Engineer: We start with a 78-residue minibinder against bacteriohemerythrin from Maridesulfovibrio.

The target sequence: MYRIKWNDKYSTGNVEIDKQHMQLFEIFNEYLAEKKKRSSLKYLILSIDLLGYCQEHFKTEEQLMLSANYPFFEEHKSEHANIYAAVENLVNKVYNGDSIDDVAADEFLFSWVEQHIVKKDCDVIEWINNGRI

The starting design: QKIKKKIKELEKELEKESQKFKELKKELRKLLKEMEKNGNPEGEKKAYQLFAEVFRTSKKIRKLRDELYEVILEMRRQ

How does it sit?

Analyst: Every structure and outcome here is a computed prediction, with nothing measured. The binder lays two helices against a mostly helical surface. The first touches target L41, I45, I48, D49 and G52. The second runs from target Y95 and V91, past Q55 and Y84, to E62, L66 and K77.

Engineer: What's the verdict on F51H/F55L?

Analyst: Favourable: predicted binding improves, and this candidate becomes the current lead. Both residues are in the second helix. H51 still touches target L44 and V91 but gives up I48 and Y95, while L55 keeps target E88 and V91 but leaves N92. Smaller side chains may let the helix settle more comfortably, though neither substitution can take the credit alone.

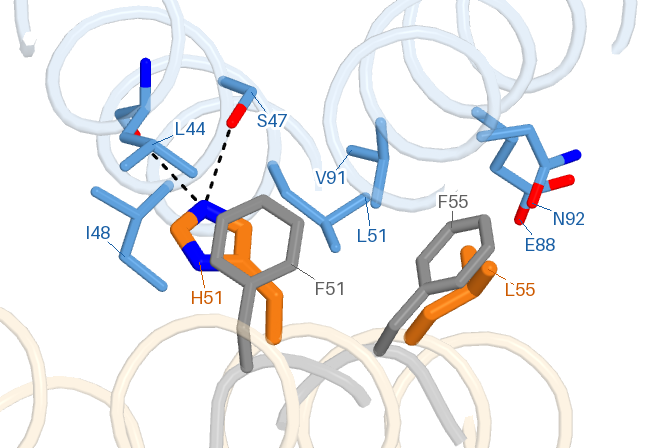
F51H/F55L near target L44, E88 and V91, with old side chains gray, new ones orange and target residues blue. Each close-up shows one of several predicted models, with close polar atoms joined by dashes; the text follows the consensus of the predictions, so the two can differ.

Engineer: Would L32F/E36L/L73Y make the binder better?

Analyst: Probably not; it looks worse, so the lead stays. In the first helix, F32 trades target L41 for I48. L36 keeps target L41 but cannot make glutamate's salt bridge to target K37 or hydrogen bond to S39. Near the end of the second helix, Y73 loses leucine's hold on target L66. Either the polar or the nonpolar losses could matter.

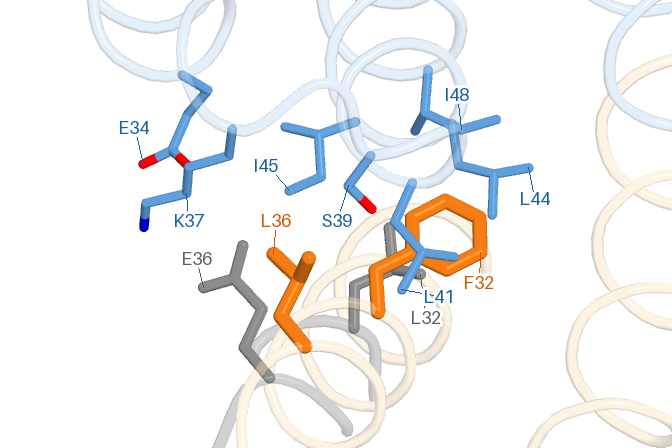
E36L and L32F beside target K37, S39, L41, I45 and I48.

Engineer: Consider E36Y/S58G/R76V. Does it raise, lower, or preserve binding to the target?

Analyst: Raises it, by prediction, and all three carry forward. Y36 rests against target S39 and L41, giving up the salt bridge but also removing a negative charge near target E34, which may help. G58 loses serine's side-chain hydrogen bond to target Q55 and keeps the backbone one. V76 lets go of target L66, so the gain seems to come despite that loss.

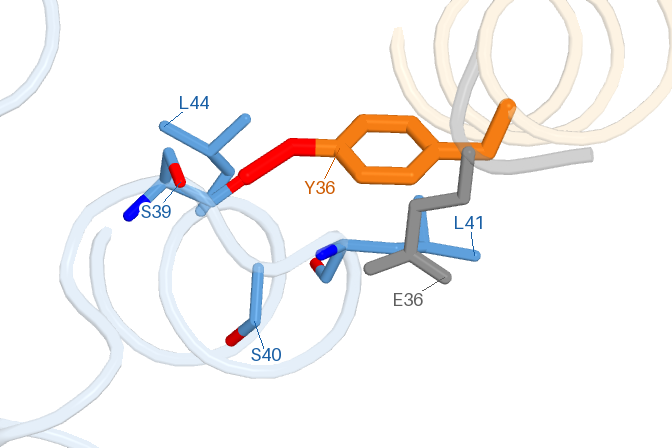
E36Y near target S39, L41 and L44, with the old binder laid onto the new pose.

Engineer: What's the verdict on G58K/R62E/Y69F?

Analyst: Very unfavourable, with much weaker predicted binding and no reliable placement on the target, so we keep the current lead. There, binder G58 lies against target Q55, R62 rests on Y84, and Y69 hydrogen-bonds to E62. Added bulk, a reversed charge or the missing hydroxyl could each be responsible.

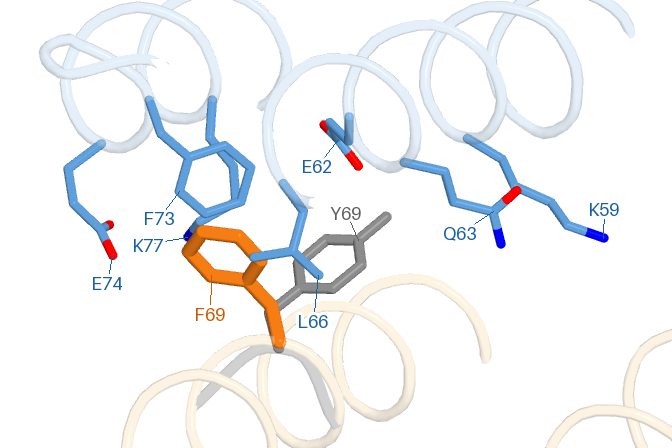
Y69F near target E62, L66, F73 and K77, with the variant laid onto the earlier design's pose.

Engineer: Would L55I/R65S make the binder better?

Analyst: Probably not; it looks far worse and is dropped. Isoleucine, which branches close to the backbone, keeps target V91 but loses L51 and E88. Binder R65 hydrogen-bonds to target Q55 and lies along K59, whereas the short serine only grazes target E62. Binder Y69 also loses its hydrogen bond, suggesting the disturbance spreads along the helix.

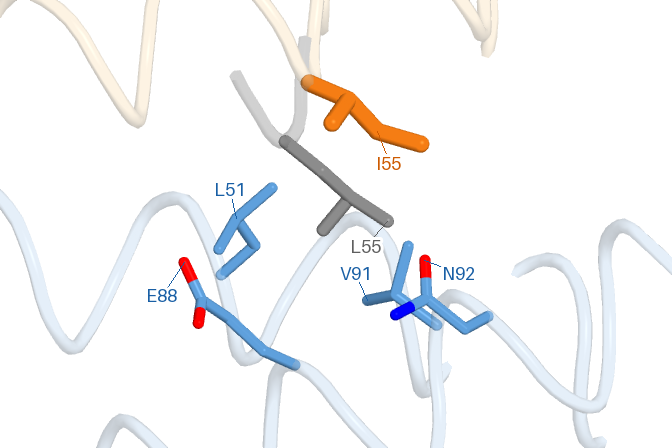
L55I beside target L51, E88 and V91.

Engineer: Consider R62I/V76K. Does it raise, lower, or preserve binding?

Analyst: Raises it in the predictions, making this the current lead. Binder I62 rests on target Y84 as arginine did, offering a compact nonpolar surface to the ring. K76 reaches where valine could not, hydrogen-bonding to target N69 and the backbone of L66. Both are plausible contributors, although binder L55 slips off target V91.

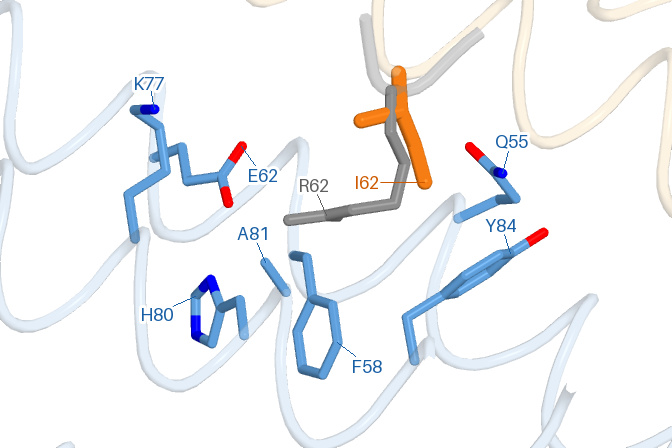
R62I near target Q55, H80 and Y84.

Engineer: What's the verdict on L55M/I61V/D66S?

Analyst: Unfavourable, with weaker predicted binding, so none is kept. M55 adds target L51 and V91 to its contact with E88, and V61 still touches target Q55. S66 reduces a salt bridge with target K77 to a hydrogen bond. Binder R29 and K33 also lose their bridges to target E30, so the weakened charge pairing may outweigh methionine's reach.

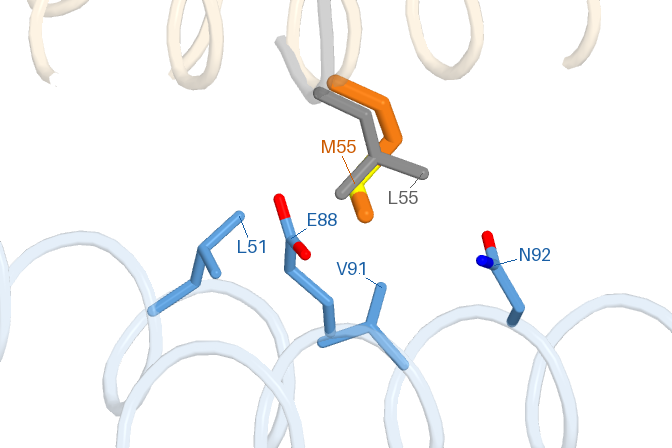
L55M beside target L51, E88 and V91.

Engineer: Would L55M/Y69E make the binder better?

Analyst: Probably not; it looks much worse, and the lead holds. M55 swaps target E88 for L51 and V91. Binder Y69 lies among target E62, L66, F73 and K77. Glutamate there gains a salt bridge to K77, but puts a negative charge beside E62, where tyrosine donated a hydrogen bond. That repulsion is a likely cost.

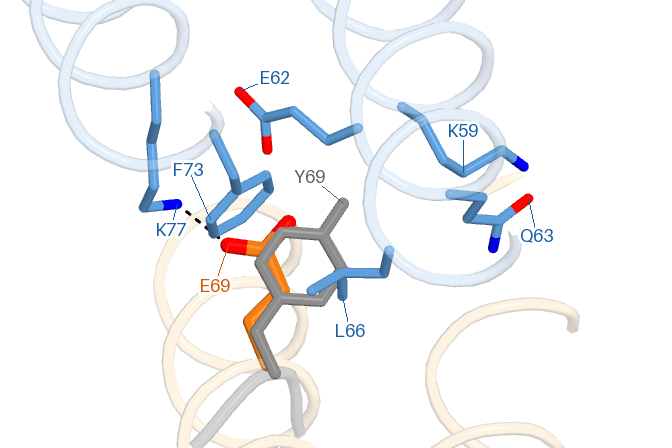
Y69E among target E62, L66, F73 and K77.

Engineer: Consider A47V/Y69E. Does it raise, lower, or preserve binding?

Analyst: Lowers it sharply, as modelled, so it is set aside. V47, early in the second helix, touches target Y95 but loses alanine's backbone hydrogen bond to it. Binder E69 again pairs with target K77 while facing the like charge of E62. A large drop with a different companion strengthens the suspicion against glutamate here.

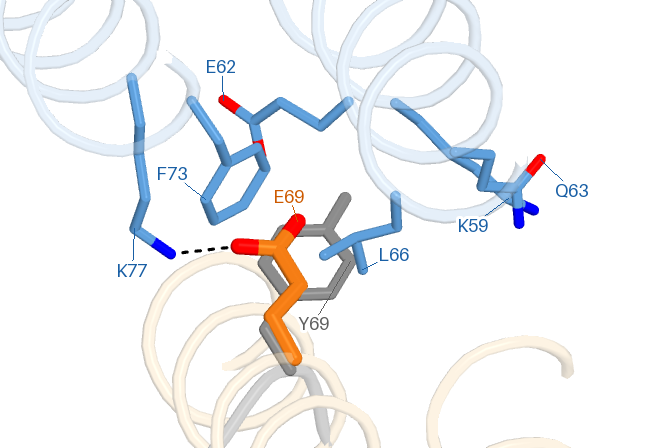
Y69E beside target E62, L66 and K77.

Engineer: What's the verdict on L55M/R65K?

Analyst: Strongly unfavourable: predicted binding is much weaker, and the lead is unchanged. M55 touches target E88 and V91. K65 preserves arginine's contact with target K59 and its salt bridge to E62, but loses the hydrogen bond to Q55. Arginine's broad head may serve several partners better. Binder M35 and Y36 also lose contacts, so the cause is uncertain.

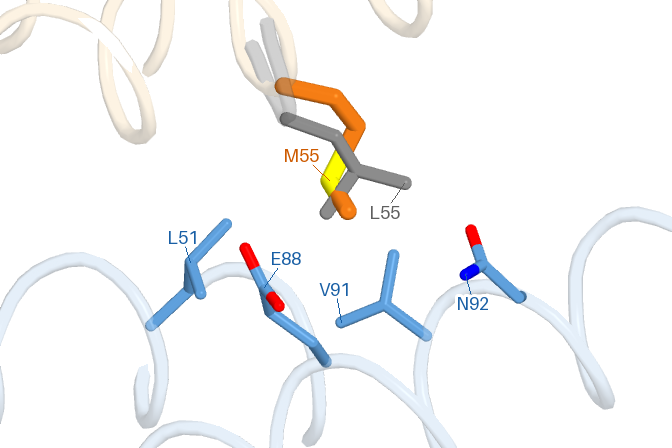
L55M near target E88, V91 and N92.

Engineer: Would L28W/Y48F make the binder better?

Analyst: Probably not; it looks far worse, and neither carries forward. W28, in the first helix, keeps target I48, reaches V91 and hydrogen-bonds to Y95. F48 stays against target Y95. However, binder L32 and K33 come off target I45, and K33 loses its bridge to E30. The bulky tryptophan may be displacing its helix.

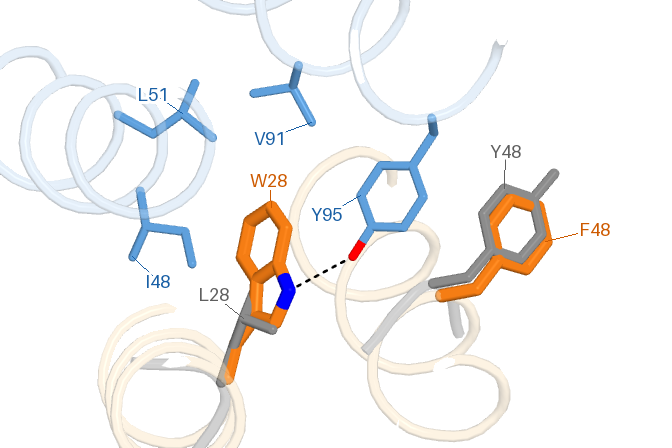
L28W/Y48F near target I48, V91 and Y95.

Engineer: Consider K37R/Y48H/I62P. Does it raise, lower, or preserve binding?

Analyst: Lowers it greatly, by prediction, so the lead remains. Binder K37 only brushes target K36, and arginine finds no lasting partner. H48 nearly loses target Y95. P62 still touches target Y84, but proline lacks the backbone hydrogen a helix needs. A distorted helix could explain why distant contacts with target L41, I45 and I48 also go.

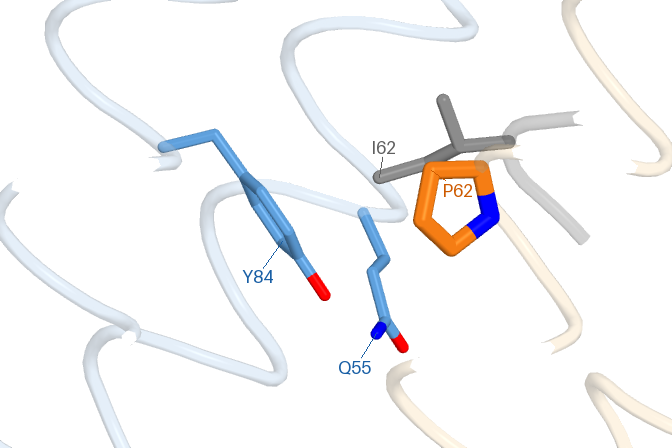
I62P near target Q55 and Y84.

Engineer: What's the verdict on K33L/K59Q/I61D?

Analyst: Neutral. Predicted binding is about the same, and the current lead is retained. L33 keeps target I45 but loses the salt bridge to E30. Binder Q59 hydrogen-bonds to target E88 in place of a salt bridge, and D61 hardly reaches target Q55. These interactions seem dispensable, unless opposing effects cancel.

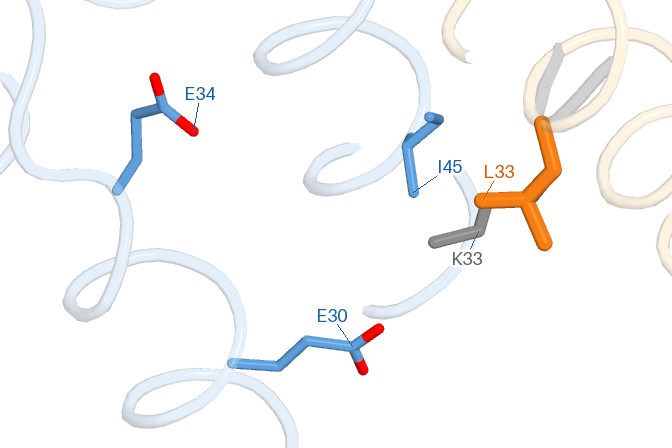
K33L near target E30, E34 and I45.

Engineer: Would E44V/Y69E make the binder better?

Analyst: Probably not; it looks far worse, with no dependable bound arrangement, and is discarded. Binder E44, in the second helix, has no consistent target partner to lose. That points toward the loss of binder Y69's ring and hydroxyl, though valine could also unsettle the helix.

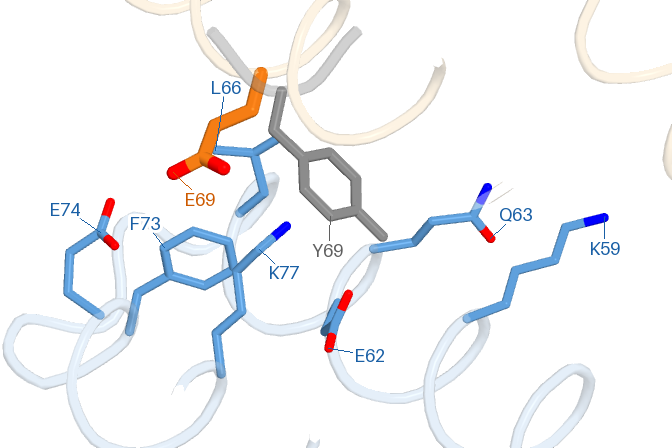
Y69E beside target E62, L66, F73 and K77.

Engineer: Consider L55M/D66S. Does it raise, lower, or preserve binding?

Analyst: Lowers it substantially in the predictions, leaving the lead in place. M55 touches only target E88, as leucine does, while S66 scarcely reaches target K77. The salt bridge is lost with nothing in return. This pair fared less badly with I61V included, so valine may soften the loss, though the contacts don't show how.

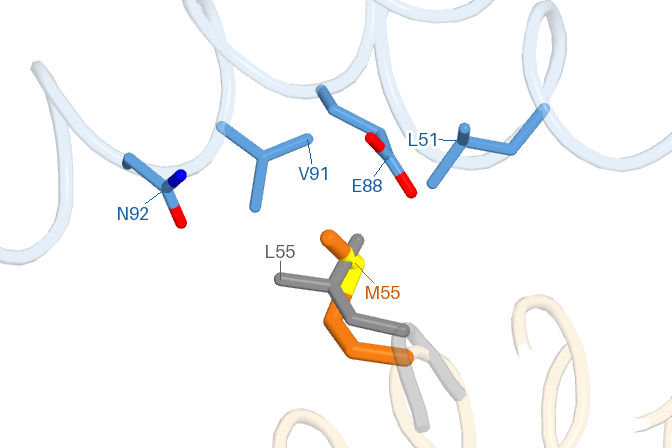
L55M near target L51, E88 and V91.

Engineer: What's the verdict on G58E/L73H?

Analyst: Unfavourable, with weaker binding expected, so both are dropped. E58 touches target Y84 but loses the backbone hydrogen bond to target Q55, perhaps because a long side chain prevents close approach. H73 fails to hold target L66, as tyrosine did, suggesting that spot prefers leucine to a polar ring.

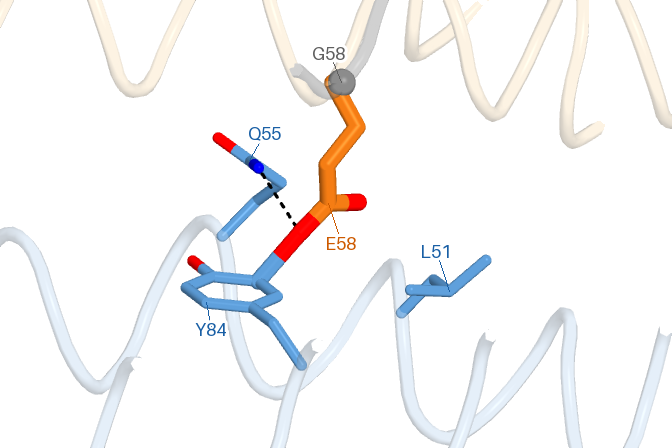
G58E near target L51, Q55 and Y84.

Engineer: Would Y69K/K76A make the binder better?

Analyst: Probably not; it looks far worse, with no trustworthy placement, and the lead stands. Lysine might complement target E62, but it lacks tyrosine's flat ring and would sit near target K77. Alanine cannot make binder K76's hydrogen bonds. An earlier lead improved while giving up contact at 76, so position 69 is the stronger suspect.

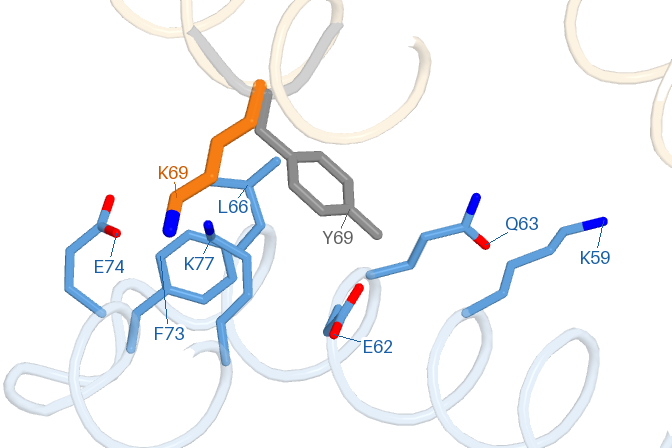
Y69K near target E62, L66, F73 and K77, with the variant laid onto the earlier design's pose.

Engineer: Which design comes out best overall?

Analyst: The one reached with R62I/V76K. Relative to the start it carries E36Y/F51H/F55L/S58G/R62I/R76K, and it is predicted to bind far better, with a confidently modelled interface.

Its sequence: QKIKKKIKELEKELEKESQKFKELKKELRKLLKEMYKNGNPEGEKKAYQLHAEVLRTGKKIIKLRDELYEVILEMKRQ

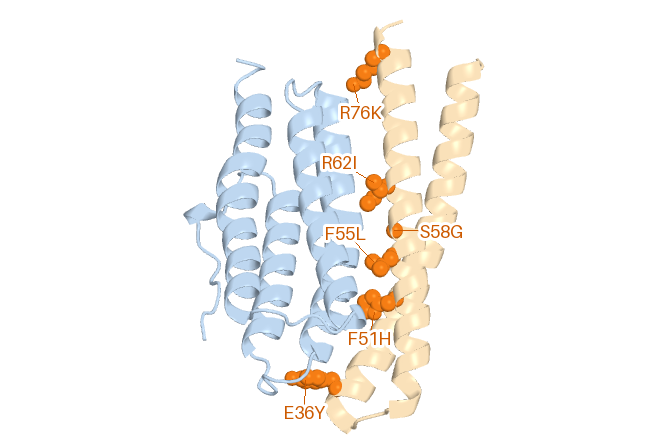
The whole final complex, with the target pale blue, the binder pale orange and side chains that differ from the start as orange spheres.

Engineer: What does this target want from a binder?

Analyst: The predictions most consistently favour binder Y69, with its ring against target L66, F73 and K77 and its hydroxyl toward E62. Around it, they favour binder R65 spanning target Q55, K59 and E62, D66 pairing with target K77, L73 on target L66, and K76 reaching target N69.

Mid-helix, they favour compact residues: binder H51 by target V91 and Y95, L55 by E88, G58 against Q55 and I62 on Y84. Binder A47 and Y48 meet target Y95. In the first helix, binder L28, L32 and Y36 cover the nonpolar strip of target L41, L44, I45 and I48. Binder positions 33, 59 and 61 look more forgiving.

Substitutions always came in groups, so single-position preferences remain inferences. Still, the predictions argue against replacing binder Y69 or R65, or removing the charge at 66. They also disfavour methionine or isoleucine at 55, long charged side chains at 58, proline or glutamate at 62, and bulky rings at 28, 32 or 73, even where the substitution adds local contacts.